Side-chain changes in a minibinder against a bacterial acylphosphatase

The target is a bacterial acylphosphatase, a small enzyme that hydrolyses acyl phosphates. The site is one face of a helix, where aromatic and charged side chains lie close together, plus the neighbouring loops.

Target sequence: MVKKRMKIRIYGRVQGVSYRFEARTMARYLGVKGLVKNMADGSVYAEAEAGEKALGGFVSWCRKGPDFARVERVETEEMPVQGDDVFDIKL

Starting binder, 90 residues: SELDRVEAEARRLLAEAQADPRADPDEVIRRLDGIQRKLQEIADRVIRRHGPGSPEIGAAIKAILKYFPELFARIYVVIGELRVARAARQ

Predicted starting complex, target first:
């Protein structure tokens, strides 16, 4: 299986709306590895590593987010694979 | 069930926070974090037992990804209201 890794930055009303919790659950459900964290500017940052299908599903979820979130903009950029074993919330 | 007990805990937190306009929003946040950690533990066990992407994950993952976030969003609204009320008293 060919894996890719993406940096993802999510802007909007995306902190304090369970974004990281749901991202972790969705990522683990899809088999996506990496991390998610809040950023000081109010955005959410994620890295997602998976095969093309799972990665596409995760990025698609990120564009919508939790029902109470208001995702205004998502930026993505490919990055080198790092071989993560889990997906976790980071501080 | 485990999910029923977590739901009851979240609904109790919401009701208590709604009923007390002087509740400490930092305490409400702390209790909500504890509830979310319990759900993470349940999700991790279900996914580990059935494997990623398995259809057998079904109702538990649907509750965690759909039902509980709606309930938590209501709690986040109350937290915001409590913060505004606290700031106004200062």
């Amino acid at each position: 299986m060919v894996k890719k890794r993406m940096k993802i930055r999510i802007y909007g009303r995306v902190q304090g709306v369970s974004y990281r919790f749901e991202a972790r659950t969705m990522a683990r459900y899809l088999g996506v590895k990496g991390l998610v964290k809040n950023m000081a500017d109010g955005s959410v940052y994620a890295e997602a590593e998976a095969g093309e299908k799972a990665l596409g599903g995760f990025v698609s979820w990120c564009r919508k987010g939790p029902d109470f979130a208001r995702v205004e903009r998502v930026e993505t950029e490919e990055m080198p694979v790092q071989g993560d074993d889990v997906f976790d919330i980071k501080l | 069930s485990e999910l029923d007990r977590v739901e009851a805990e979240a609904r109790r937190l919401l009701a208590e926070a709604q009923a007390d306009p002087r509740a400490d929003p930092d305490e409400v946040i702390r209790r909500l974090d504890g509830i979310q950690r319990k759900l993470q533990e349940i999700a991790d066990r279900v996914i580990r037992r059935h494997g990623p992407g398995s259809p057998e994950i079904g109702a538990a993952i649907k509750a965690i990804l759909k039902y509980f976030p709606e309930l938590f969003a209501r709690i986040y609204v109350v937290i915001g209201e409590l913060r505004v009320a606290r700031a106004a008293r200062q």

All structures and binding effects described here are computed predictions, and none has been measured.

In the starting model, binder helices 2 and 3 lie against the target helix that carries F21, E22, R24, T25, M26, R28 and Y29. The loop joining them meets target Y29 and G31, while the later part of helix 3 reaches the target loops around V17 and F68. Each step changes the current lead, meaning the best design so far, and is judged against it.

Step 1. I64L replaces an isoleucine in binder helix 3 with its isomer, and predicted affinity falls. I64 rests against target F21 and T25, whereas the leucine variant cannot be placed on the target with confidence. Since the two side chains match in size and are similarly hydrophobic, shape probably matters here. The starting design remains the current lead.

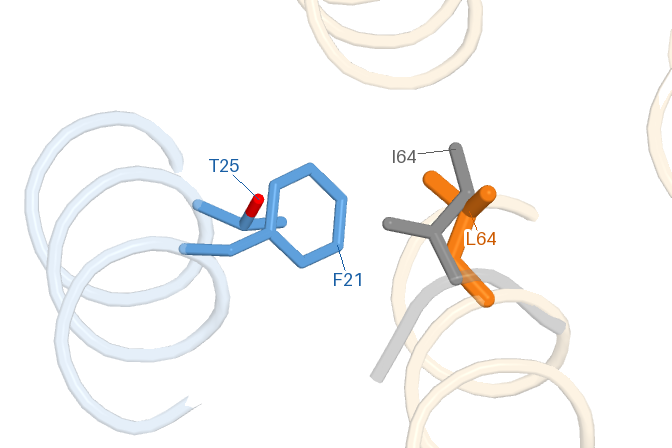
I64L beside target F21 and T25, with the old side chain in gray, the new one in orange and target residues in blue. In every panel, a dashed line is a polar contact in that particular model; the text follows the consensus of the predictions, so the two can differ.

Step 2. S54D in the binder loop comes with I64R in helix 3. Relative to the current lead, the pair probably binds worse. S54 only grazes target Y29, I64 lies against target F21 and T25, and the variant has no reliable bound model. A charge may be unwelcome in place of the isoleucine, but the two changes cannot be separated. Neither is kept.

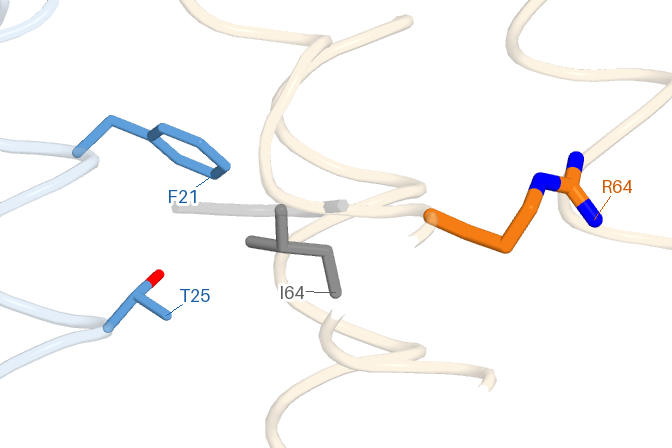
I64R near target F21 and T25, with the variant laid onto the earlier design's pose.

Step 3. With A73Y in helix 3, the complex is predicted to be tighter than with the current lead. The alanine reaches only target F68, while the tyrosine contacts both F68 and V17. Its ring plausibly fills the space between these hydrophobic residues, which belong to separate target loops. A73Y is carried forward.

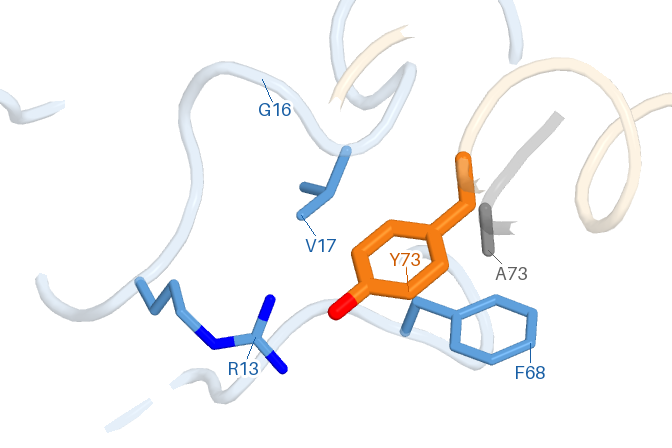
A73Y with target R13, G16, V17 and F68.

Step 4. If Y76M is made, a turn further along helix 3, the binder is expected to bind far worse. Y76 lies against target G16, and no dependable pose emerges with methionine. Glycine leaves the target backbone exposed, and a flat ring probably covers that surface better than a thin, flexible chain. Y76 stays.

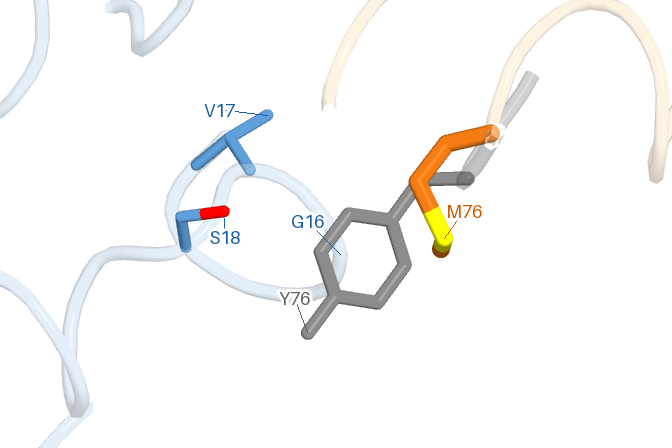
Y76M with target G16, V17 and S18.

Step 5. Swapped into the current lead, L39E in helix 2 and Y73A in helix 3 greatly impair predicted binding. L39 contacts target F21 and Y73 spans target V17 and F68; the variant's placement is uncertain. Returning to alanine undoes step 3, and a carboxylate beside the F21 ring may add a penalty, although L39E is not tested alone. Both are dropped.

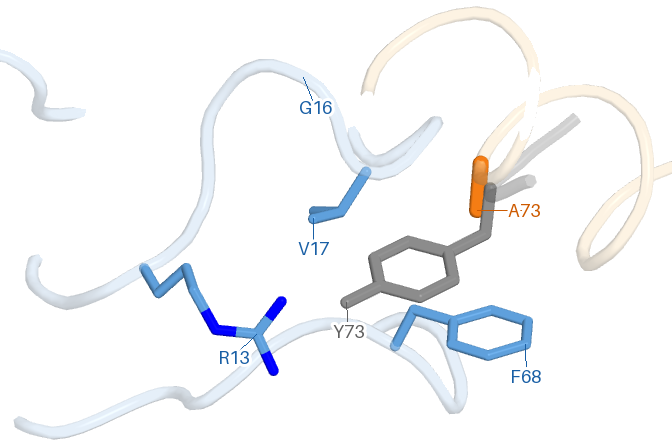
Y73A with target R13, G16, V17 and F68.

Step 6. With Q36L in helix 2, modelled engagement of the target weakens. Both side chains touch target F21, but elsewhere binder F72 loses contact with that ring and binder I47 with target Y29. The more hydrophobic residue gains no new partner, and its branched shape may disturb how the helices sit. Q36 is retained.

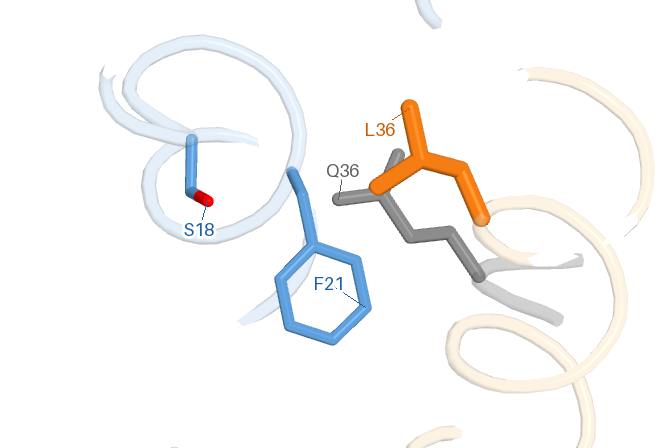
Q36L with target S18 and F21.

Step 7. For I57F, in the binder loop, predicted affinity drops sharply. I57 sits against target Y29, and the phenylalanine variant yields no trustworthy pose. Binder I47 and I61 also gather around this tyrosine, so there may be too little room for a rigid ring. The change is discarded.

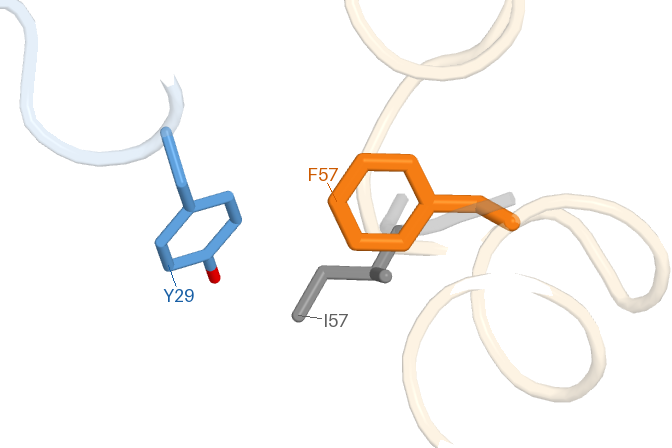
I57F beside target Y29.

Step 8. Q36N shortens the helix 2 glutamine by one carbon and probably binds worse than the current lead in the prediction. N36 still touches target F21, and binder Q40 gains a hydrogen bond to target R24. However, binder L39, I64 and F72 all lose contact with F21. Together with step 6, this suggests that glutamine's length and shape help preserve the packing around that ring. Q36 stays.

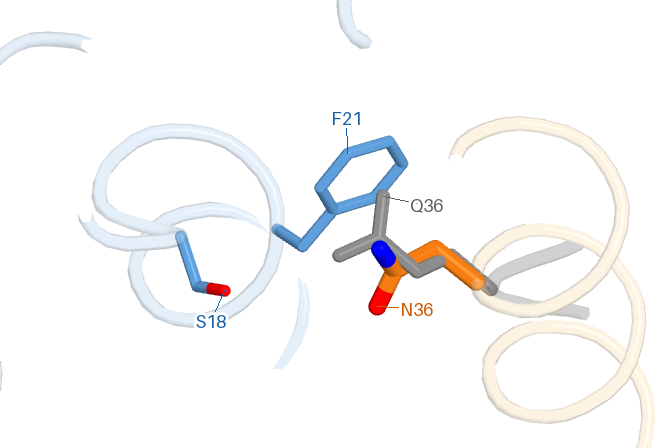
Q36N with target S18 and F21.

Step 9. The complex bearing S54Y, in the binder loop, is computed to be looser. In the current lead, S54 makes a backbone hydrogen bond with target Y29. The tyrosine instead leans on target L30 and K53, and binder I64 parts from target F21. The new surface apparently does not repay the lost hydrogen bond and packing, so serine is kept.

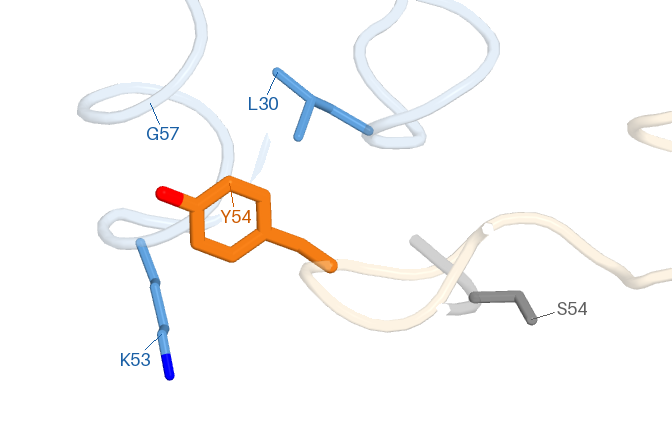
S54Y near target L30, K53 and G57, with the old binder laid onto the new pose.

Step 10. If P69G is made in helix 3, the binder is expected to bind far better. Proline presses against target E22, whereas glycine only brushes E22 and S18. On helix 2, binder Q40 leaves target F21, forms hydrogen bonds to target R24 and T25, and contacts R28. Binder D44 loses its salt bridge to R24, and I64 its contact with F21. Removing a rigid ring from within the helix may let the binder settle differently, which would explain a gain from a residue that itself touches so little. P69G joins A73Y in the current lead.

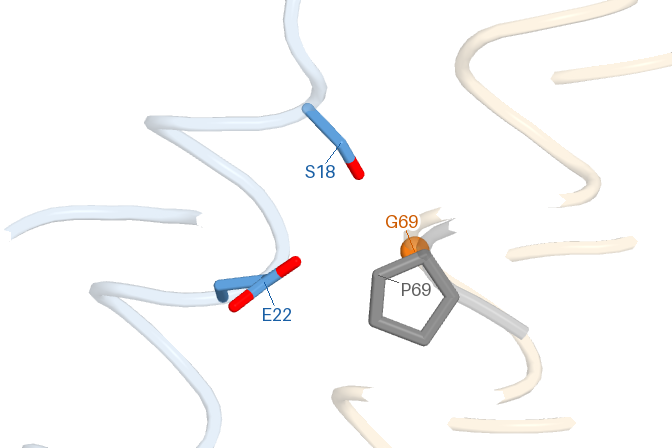
P69G with target S18 and E22.

Step 11. Introduced into helix 3, Y73L impairs predicted binding. Leucine keeps the contact with target F68 but not the one with V17, and binder Q40 loses touch with target R28. Hydrophobic character alone seems insufficient here without the reach and flat face of tyrosine. Y73 is retained.

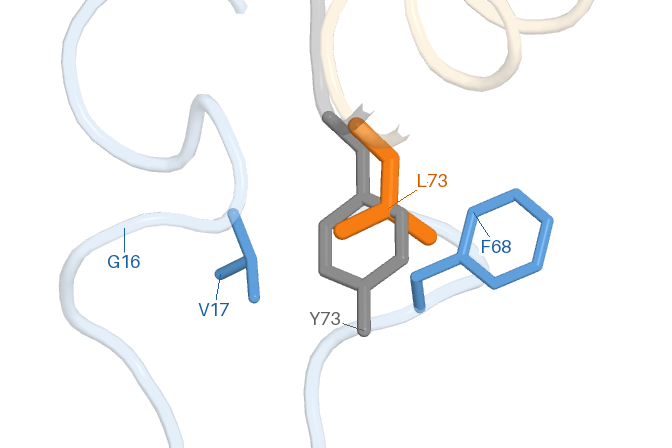
Y73L with target G16, V17 and F68.

Step 12. With Y67R and E70L together in helix 3, modelled engagement stays about the same. Binder position 67 has no consistent target contact in either form, and position 70 touches target F68 as glutamate or leucine. Binder K62 picks up target M26, while Q40 loses target R28. Both positions may be tolerant, though opposing effects could also cancel. Neither change is carried forward.

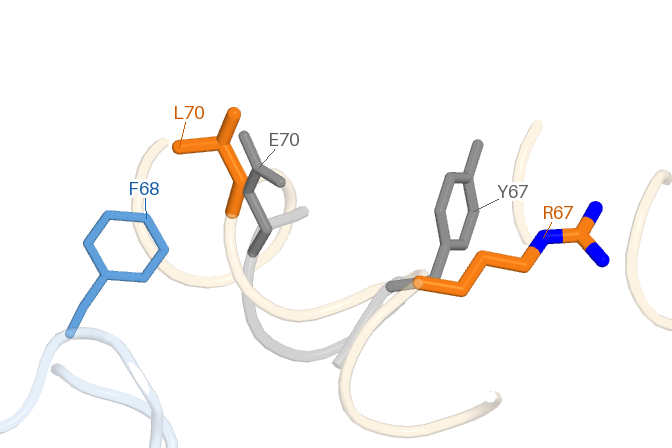
E70L and Y67R with target F68.

Step 13. For I61W with L65K, both in helix 3, predicted affinity is severely reduced. Position 61 moves from target Y29 to target F21, E22 and T25. L65 covers target F21, E22, T25 and M26, but lysine keeps only E22, with which it forms a salt bridge. Among other shifts, binder K66 loses its salt bridge to target D67 and binder D44 regains one to target R24. The new charge pairs probably cannot replace the lost hydrophobic fit, though neither change can be blamed alone. Both are dropped.

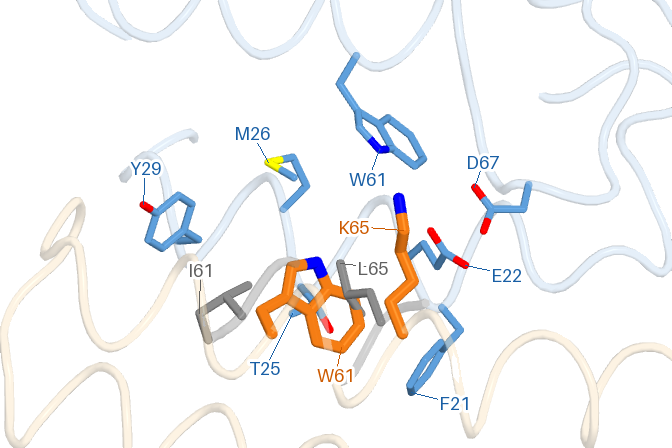
L65K and I61W with target F21, E22, T25, M26, Y29, W61 and D67.

Step 14. Relative to the current lead, L65F in helix 3 is predicted to bind worse. Phenylalanine touches the same target residues as leucine. Binder Q40, however, gives up its hydrogen bonds to target R24 and T25 and returns to F21, while binder Q36 bonds to target S18 and D44 pairs with R24. This resembles the starting arrangement, so the larger ring may reverse the resettling seen in step 10. L65 stays.

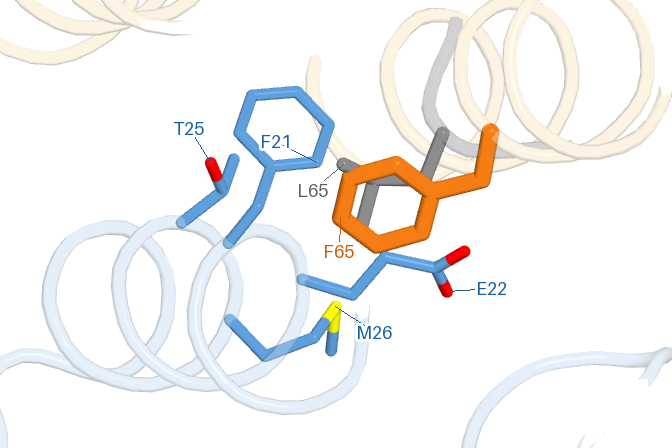
L65F with target F21, E22, T25 and M26.

Step 15. With L65M and E70L in helix 3, the modelled complex is likely looser. Methionine keeps target E22, T25 and M26 but trades F21 for target W61, while position 70 still meets target F68. Binder K62 gains target M26, and target S18 gains a backbone hydrogen bond with binder G69 while losing Y76. Step 12 makes E70L the less likely cause, but does not isolate it. The pair is not kept.

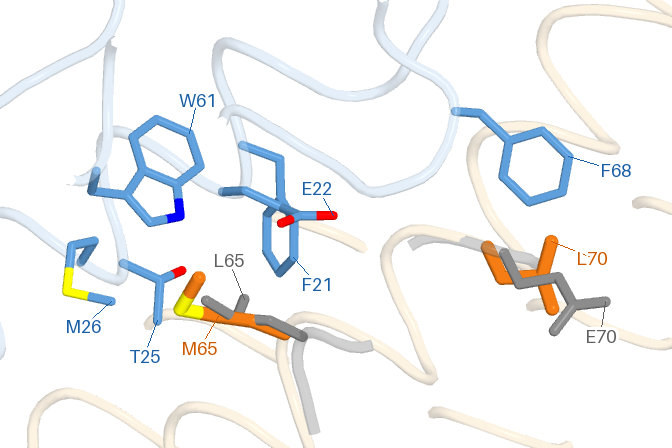
L65M and E70L with target F21, E22, T25, M26, W61 and F68.

Step 16. If Y73R is made in helix 3, the binder is expected to bind worse. Arginine retains target F68 and loses V17, as leucine does. It has ample length, but a flexible, charged chain seems a poor substitute for a ring between two hydrophobic residues. Y73 remains.

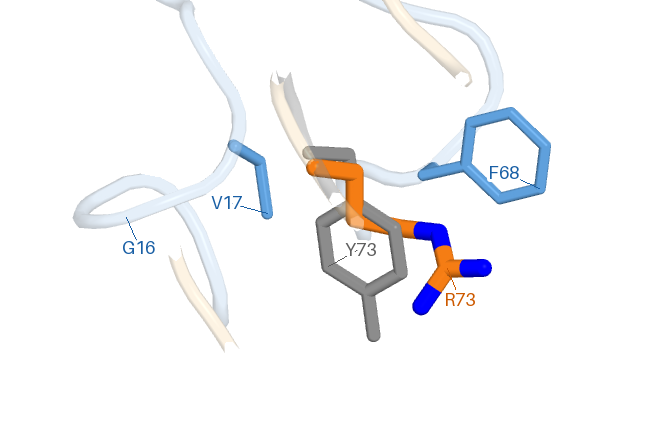
Y73R with target G16, V17 and F68.

Step 17. Swapped into helix 2, R37D and A43I boost predicted binding. R37 has no stable partner on the target, whereas D37 forms a salt bridge with target R24. A43 scarcely reaches target T25, and I43 fits against it. Complementary charge and better filling of space are both plausible contributors, and their shares are unknown. Both changes are carried forward.

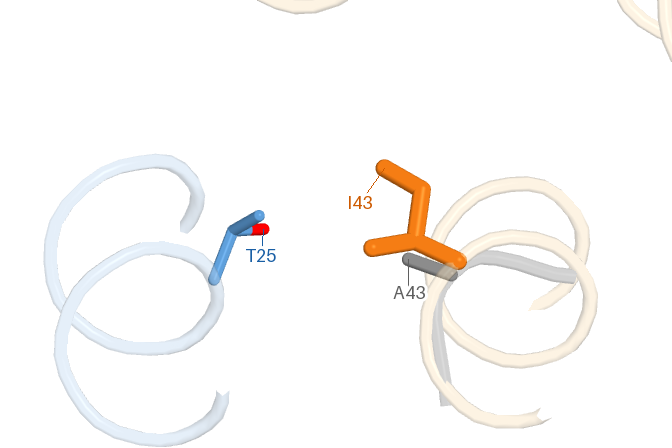
A43I beside target T25.

Step 18. With I61L and Y73I in helix 3, computed engagement declines. L61 still contacts target Y29, and I73 still contacts target V17 and F68. The only contact lost is between binder L65 and target M26, so the contacts explain little. A cost for removing the tyrosine ring would fit the earlier steps, but I61L may also contribute. Neither is kept.

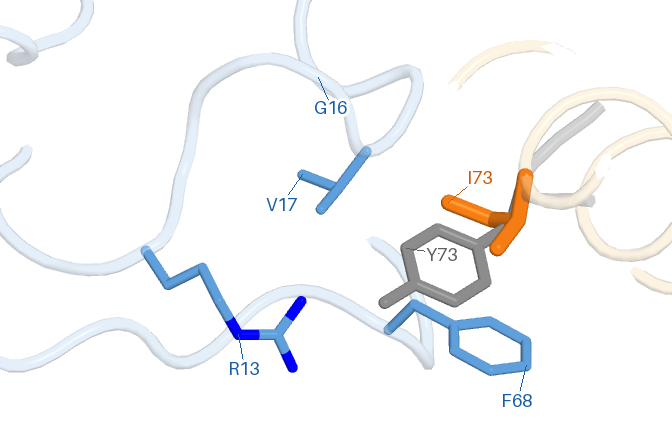
Y73I with target R13, G16, V17 and F68.

The best design overall is the one from step 17. It carries R37D, A43I, P69G and A73Y, has a confidently modelled interface, and is predicted to bind far better than the start.

Final sequence: SELDRVEAEARRLLAEAQADPRADPDEVIRRLDGIQDKLQEIIDRVIRRHGPGSPEIGAAIKAILKYFGELFYRIYVVIGELRVARAARQ

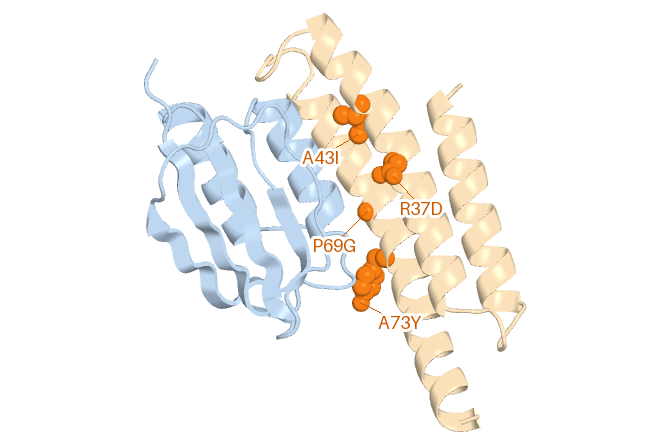
The final complex, with the target in pale blue, the binder in pale orange and side chains that differ from the start as orange spheres.

On this target, the predictions favor closely fitted aliphatic side chains along the exposed helix. Binder L65 spans target F21, E22, T25 and M26, with Q36, L39 and F72 also around F21, and I43 against T25. Target Y29 is held by binder I47, I57 and I61 and by backbone hydrogen bonds from G53 and S54. At the target loops, tyrosines fare best: binder Y73 across V17 and F68, and binder Y76 over G16, V17 and S18.

Around that core, the favored design answers the target's charges, pairing binder D37 with target R24, D44 with target R28 and K66 with target D67. Binder Q36 hydrogen-bonds to target S18, and Q40 to target R24 and T25. Glycine is strongly favored over proline at binder position 69, apparently for the seating it allows.

The predictions argue against replacing either of those tyrosines, altering Q36 or I64, or putting aromatic rings at binder positions 54, 57 and 65. Charges at 39, 64 and 65 also look unfavorable, although each appears only alongside another change. A new contact is best judged together with what it displaces, since several variants gain one and are still predicted to bind worse.